Client: The target is a BON domain-containing protein from an Armatimonadota bacterium: MHKLRDKAITDIVRSRLSEDQDTSGQTIDVTVTEGDLFLVGWCDSTDQKISAVRIAKGAHGVRTVINNIRVRPAPRQSI

The starting nanobody is: QVQLVESGGGLVQPGRSLRLSCAASGYTLSGEVVAWYRQAPGKQRELVASILGDDQTNYADSVKGRFTISRDNGKNTVYLQMNSLKPEDTAVYYCNVPAGDYWGQGTQVTVSS

This is the structural model for those sequences.
Amino acid sequence: MHKLRDKAITDIVRSRLSEDQDTSGQTIDVTVTEGDLFLVGWCDSTDQKISAVRIAKGAHGVRTVINNIRVRPAPRQSI
Amino acid sequence: QVQLVESGGGLVQPGRSLRLSCAASGYTLSGEVVAWYRQAPGKQRELVASILGDDQTNYADSVKGRFTISRDNGKNTVYLQMNSLKPEDTAVYYCNVPAGDYWGQGTQVTVSS
Repeated sequence: MHKLRDKAITDIVRSRLSEDQDTSGQTIDVTVTEGDLFLVGWCDSTDQKISAVRIAKGAHGVRTVINNIRVRPAPRQSI
Repeated sequence: QVQLVESGGGLVQPGRSLRLSCAASGYTLSGEVVAWYRQAPGKQRELVASILGDDQTNYADSVKGRFTISRDNGKNTVYLQMNSLKPEDTAVYYCNVPAGDYWGQGTQVTVSS
């Protein structure tokens, strides 16, 4: 059963995201299914999104990263 | 109780089309990541397509341009339109919701002369 392996990957990636300066404090969820890693959530910049994807791809056992991290729009100055 | 039910599989000739459906009960698919996987005999289960919470879509390279995933939130159903089918597409196709690790029972697709 791959469920234990998927959980281990999930735990490692979540830990690395929380430790990294670019991704810590961002609202990013990680789910792993059959070695395919799904990133869902929000961050403040494209650079932070790129960092999260790099961290996820670097974990042993990940075969695919599906990125659904959205970048928050800049605050508007209008009404 | 969550249930995912796939339908629409069958035996077809190469070059034909099929549309698979995944209907959910006990779980709302709107806003969720939903994926189609397939597994041929003796092979690992592979990700075919996914539709994300914001309706962005992703496809395996082997199916790009031929398969389209879509969602009908009013019917709590996700579809996989499979065009230009090839013998290599022969597999059991599974609907999956990663967040809850929910899987359907699968629907067989066989593409043969």

Consultant: Every structure and binding outcome here comes from prediction, with nothing measured.

Client: Numbering each chain sequentially, the binder's S50 in CDR2 only grazes target F38 and I66. How does S50F look for binding?

Consultant: Very poor; predicted binding deteriorates sharply. The mutant has no reliable placement on the target, perhaps because a phenyl ring needs far more room than serine leaves.

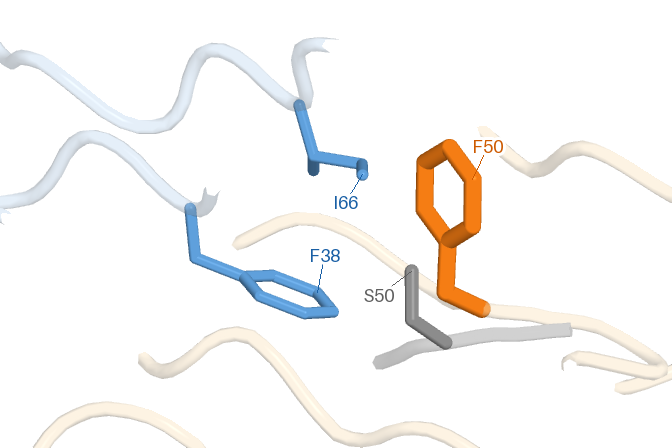
S50F beside target F38 and I66, with the old side chain gray, the new one orange and target residues blue. These views use one predicted model apiece and draw its polar contacts as dashes; the description keeps to bonds found in a majority of the models.

Client: Binder N58 in CDR2 rests on target I66, and A99 in CDR3 brushes target T31. Say whether N58S+A99L hurts or helps binding.

Consultant: It is predicted to hurt, and no convincing complex emerges. Serine may offer I66 too little surface, but this mutant cannot separate the two substitutions.

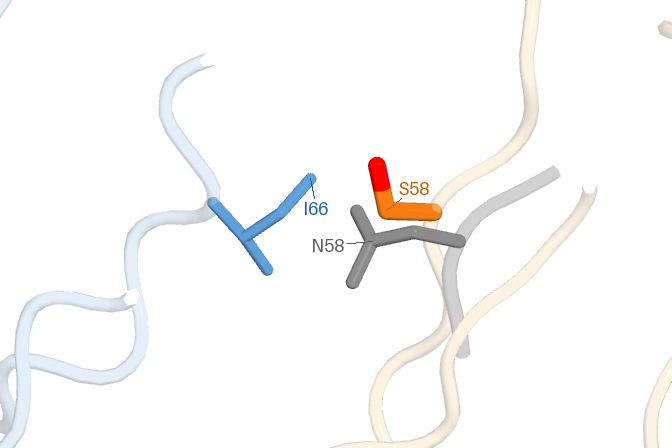
N58S beside target I66.

Client: Could A99L alone, at that light contact with target T31, weaken the interaction?

Consultant: Yes, the prediction is that it weakens it. Leucine does settle against T31, so the contacts don't explain the loss. More contact need not mean a better interface.

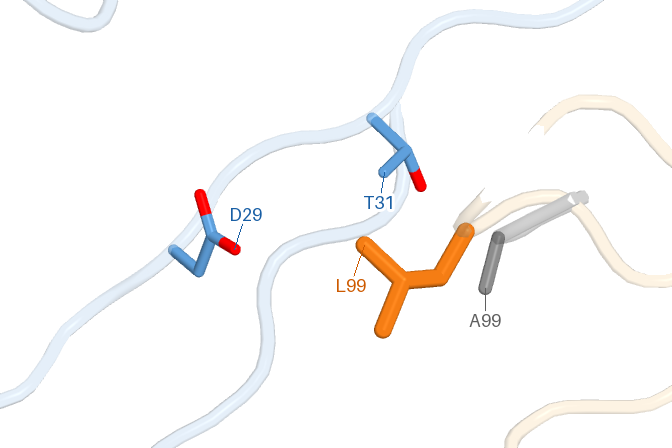
A99L with target D29 and T31.

Client: Binder L52 in CDR2 lies against target I66 and N68. True or false: L52N would cost some binding.

Consultant: True, binding is predicted to drop, and the bound arrangement becomes uncertain. Asparagine is close to leucine in size but polar, which suggests that this spot prefers a substantial nonpolar surface.

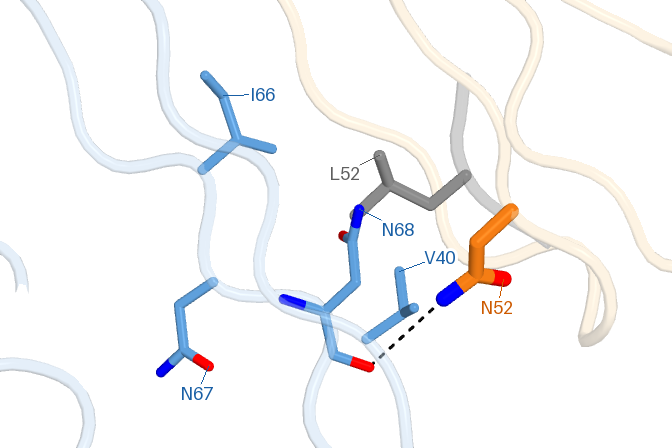
L52N with target V40, I66, N67 and N68.

Client: Binder S50 skims target F38 and I66, while N58 leans on I66. How does S50T+N58A change affinity?

Consultant: It probably lowers it, going by the prediction, which finds no dependable pose. Threonine's extra methyl may crowd the site, or alanine may give up packing on I66; either could be responsible.

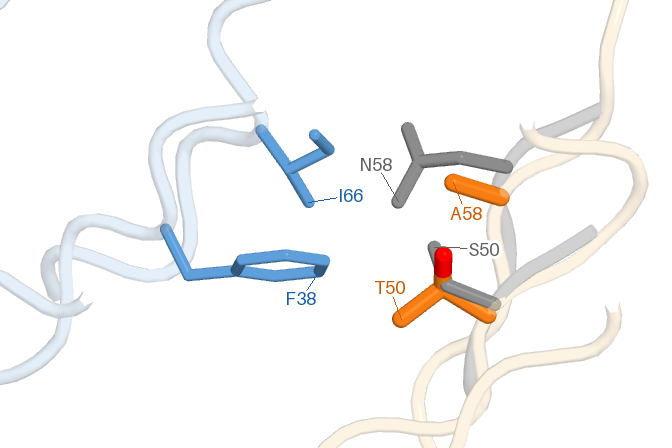
S50T+N58A with target F38 and I66.

Client: Binder L52 meets target I66 and N68, and P98 in CDR3 sits on target F38. Would you expect L52I+P98W to help engagement?

Consultant: No, it is expected to hinder engagement severely, leaving no clear binding mode. I suspect the bulky tryptophan in place of a compact ring, though isoleucine's different branching could contribute.

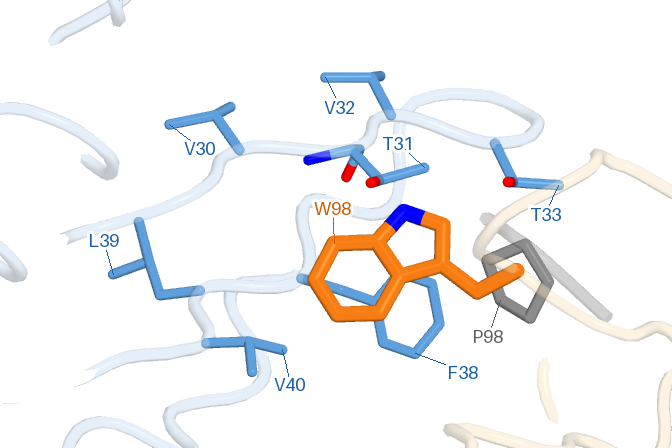
P98W, laid onto the reference's pose, with target residues including T31, T33, F38 and V40.

Client: Binder D101 in CDR3 forms a salt bridge with K3 on a target helix. How does D101N look for binding?

Consultant: Unremarkable, with predicted binding about unchanged, so the starting design remains the reference. Neutral asparagine loses the bridge and only just reaches K3. The charge pair seems to add little, as is common when water competes for both partners.

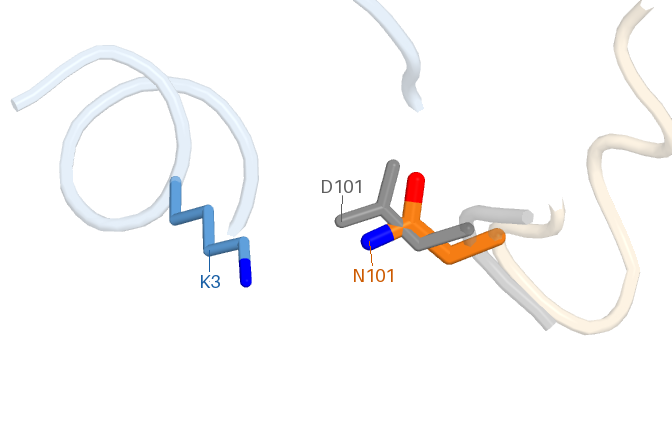
D101N beside target K3.

Client: Say whether P98L, replacing the binder's proline on target F38, hurts or helps binding.

Consultant: It hurts badly in the prediction, and the binder cannot be placed with confidence. Leucine is hydrophobic too, so that property alone seems insufficient. Proline's compact shape or its restraint on the CDR3 backbone may be what counts.

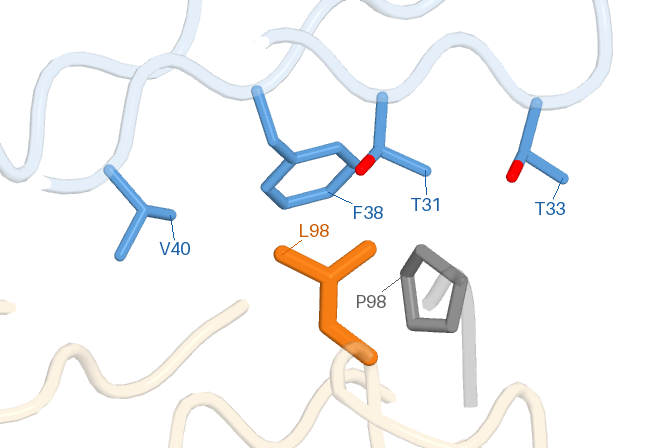
P98L with target T31, T33, F38 and V40.

Client: Binder Q56 in CDR2 makes only glancing contact with target N68. Could Q56Y weaken the interaction?

Consultant: Unlikely; it is predicted to strengthen it, and this mutant becomes the reference. Tyrosine lies along target N68 and R70 and hydrogen bonds to the backbone of I69. Nearby, binder D55 gains a salt bridge to R70, while binder G53 loses its backbone hydrogen bond to N68. The broad ring plausibly covers a stretch of target that glutamine leaves mostly unused.

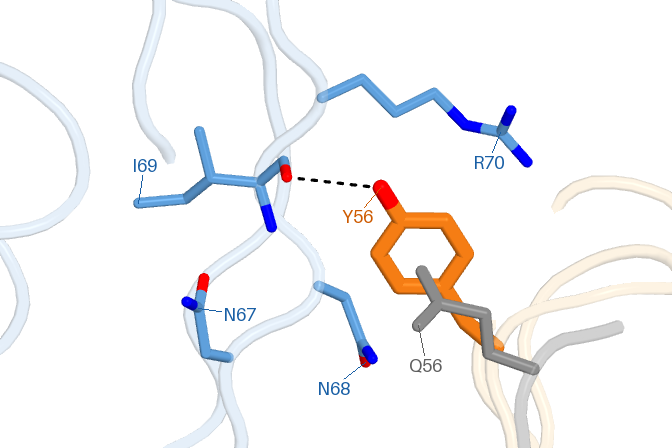
Q56Y with target N67, N68, I69 and R70.

Client: In this reference, binder P98 rests against target T31 and F38. True or false: P98G would cost some binding.

Consultant: True, modelled binding falls. Glycine merely brushes target T31 and T33. Binder S50 now presses on F38, and the bridge from binder D55 to R70 disappears. Removing the proline ring probably sacrifices packing and loosens the loop.

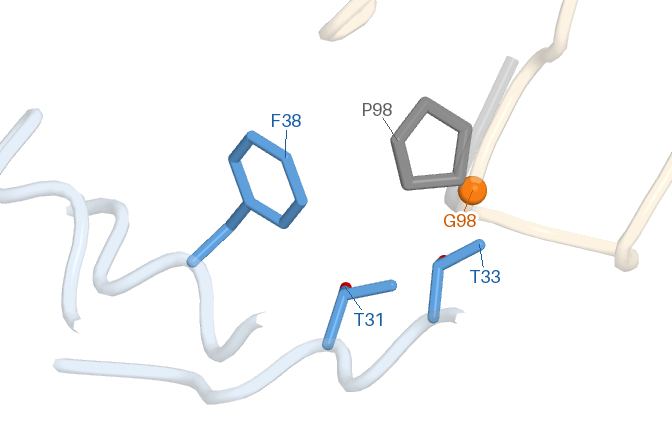
P98G with target T31, T33 and F38.

Client: Binder N58 still sits against target I66. How does N58Y change affinity?

Consultant: It raises predicted affinity, so N58Y joins Q56Y in the reference. Tyrosine keeps the I66 contact and extends to target T64, probably burying more of these branched strand residues. The gain comes despite losing the bridge between binder D55 and target R70, which suggests that bridge is dispensable.

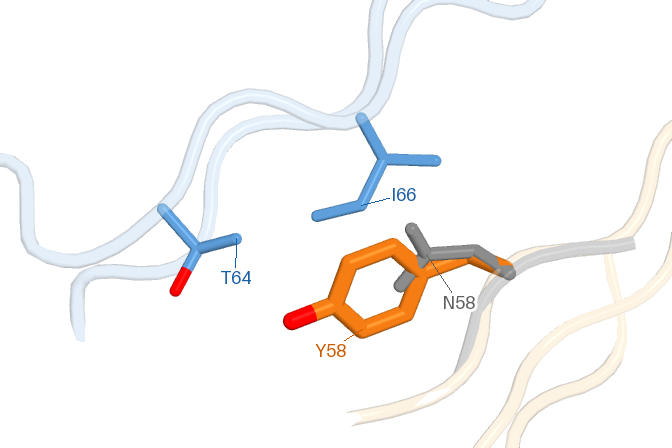
N58Y with target T64 and I66.

Client: Binder V33 in CDR1 contacts target F38, and P98 contacts both T31 and F38. Would you expect V33A+P98A to help engagement?

Consultant: No, computed engagement is far worse, with no trustworthy pose. Trimming both side chains probably strips nonpolar cover from the F38 ring, although the share of each substitution is unknown.

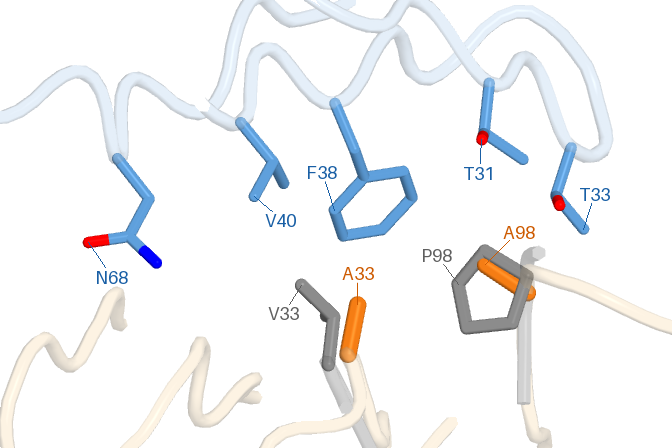
V33A+P98A with target T31, T33, F38, V40 and N68.

Client: Binder L52 now lies against target N68, and Y56 against N68, I69 and R70. How does L52Y+Y56M look for binding?

Consultant: Promising: predicted binding improves, and both substitutions enter the reference. Y52 keeps N68 and adds target V40, while M56 holds N68 and R70 but no longer packs against I69. Reaching hydrophobic V40 with an aromatic ring is a plausible source of the gain, but neither substitution can be credited alone.

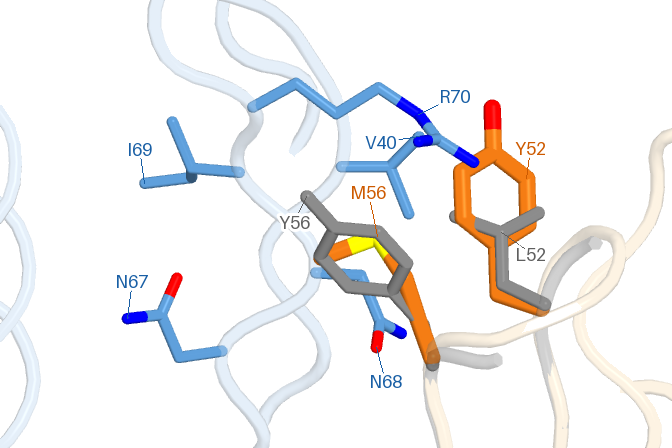
L52Y+Y56M with target V40, N67, N68, I69 and R70.

Client: Binder M56 runs alongside target N68 and R70. Say whether M56H hurts or helps binding.

Consultant: Neither, by the prediction, so M56 stays. Histidine lies against the same residues. The position seems to accept quite different chemistries, provided the side chain covers N68 and R70.

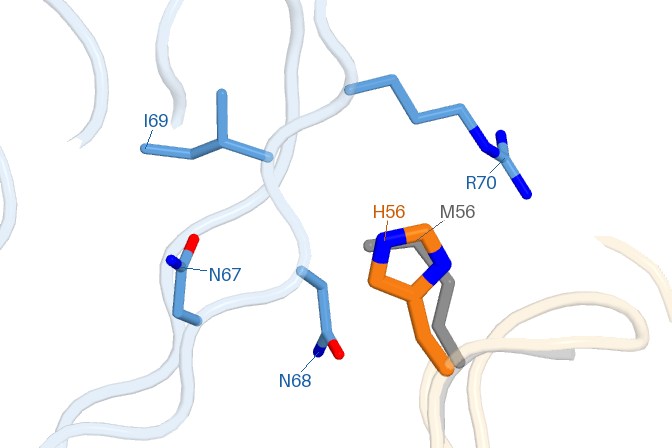
M56H with target N67, N68, I69 and R70.

Client: Binder P98 remains seated on target T31 and F38. Could P98M weaken the interaction?

Consultant: Yes, a weaker interaction is expected. Methionine keeps those contacts and adds target T33, so lost contact is not the explanation. A flexible chain may be unable to hold CDR3 in shape as proline does, which would also fit the leucine and glycine mutants.

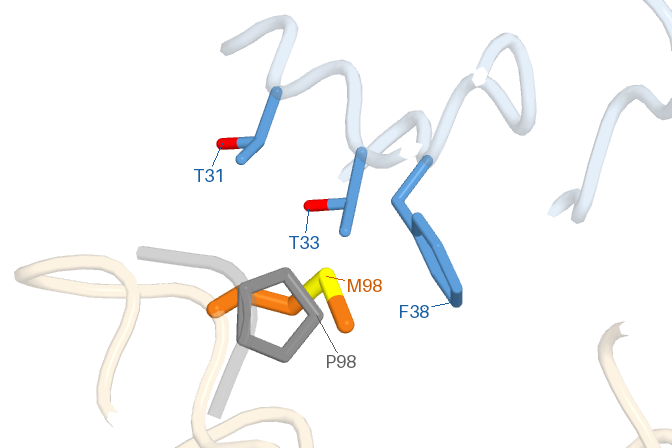
P98M with target T31, T33 and F38.

Client: Binder N96 in CDR3 hardly reaches target T33. True or false: N96L would cost some binding.

Consultant: False; predicted binding is retained, though without a gain, so the reference keeps N96. Leucine fits against T33, but binder Y37 in the framework stops packing there. One contact may simply replace the other.

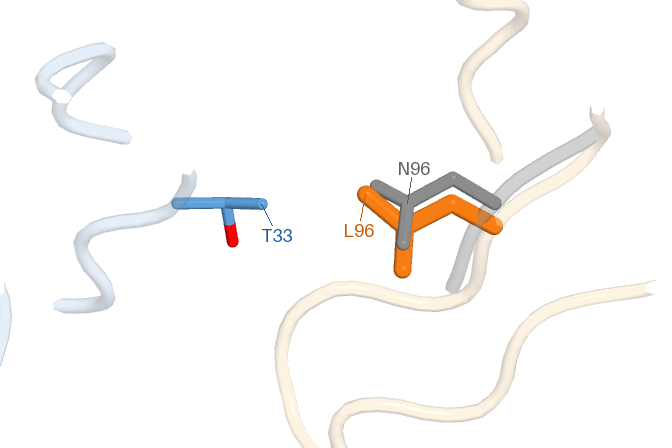
N96L beside target T33.

Client: Binder S50 is still in only faint contact with target F38 and I66. How does S50G change affinity?

Consultant: It lowers the computed affinity. Glycine makes no lasting contact with the target, and may leave a gap or make the backbone too mobile. Together with S50F, this suggests a tight space that still benefits from a small side chain.

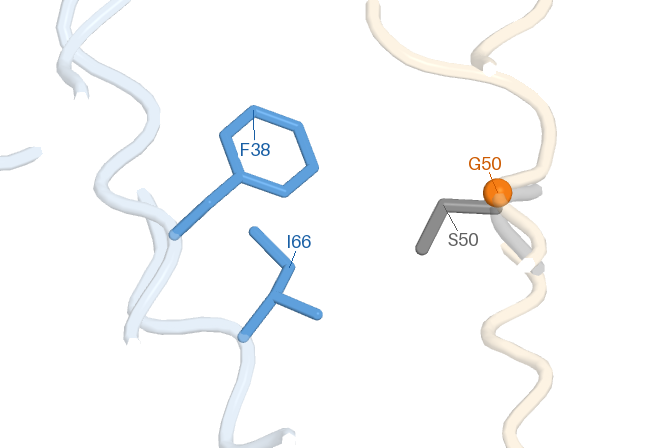
S50G with target F38 and I66.

Client: Binder A99 just grazes target T31 in the current reference. Would you expect A99L to help engagement in this setting?

Consultant: No, modelled engagement seems unaffected, and A99 stays. Here leucine also only grazes T31. The same substitution is unfavorable in the starting design, so its effect apparently depends on the rest of the interface, though it helps in neither setting.

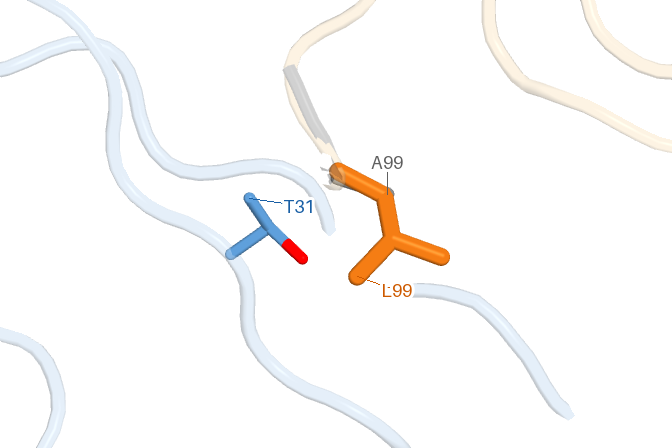
A99L beside target T31.

Client: Which design comes out best overall?

Consultant: The one carrying L52Y+Q56M+N58Y relative to the start, all in CDR2. Its predicted binding is far better, and its interface is modelled with confidence. Its sequence is: QVQLVESGGGLVQPGRSLRLSCAASGYTLSGEVVAWYRQAPGKQRELVASIYGDDMTYYADSVKGRFTISRDNGKNTVYLQMNSLKPEDTAVYYCNVPAGDYWGQGTQVTVSS

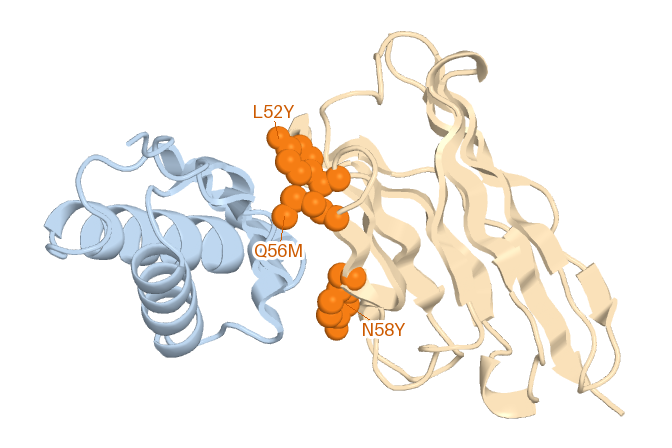
The whole final complex, with the target pale blue, the binder pale orange and the side chains of L52Y+Q56M+N58Y as orange spheres.

Client: What does this target want from a binder?

Consultant: The predictions favor broad coverage of its strands by large CDR2 side chains. That means tyrosine at binder position 58 over target T64 and I66, and a residue at 56 that spans N68 and R70, as tyrosine, methionine and histidine do. At 52 they favor ample nonpolar surface, with tyrosine reaching V40 and N68, though its benefit is seen only alongside M56.

Around target F38, they favor keeping binder P98, with V33 beside it and a small serine at 50. The framework also takes part: binder Y37 hydrogen bonds to target D36 and the T33 backbone, R45 makes a backbone hydrogen bond with target R63, L47 lies on target D36, F38 and I66, and W103 meets target T33 and E34. No mutant probes those framework residues, so their importance is inferred from contacts alone.

The predictions argue against replacing binder P98, putting either a bulky ring or glycine at 50, or placing a small polar residue such as asparagine at 52. Leucine at 96 or 99 brings no expected gain, and the salt bridges to target K3 and R70 appear to matter less than well-fitted packing across the strands.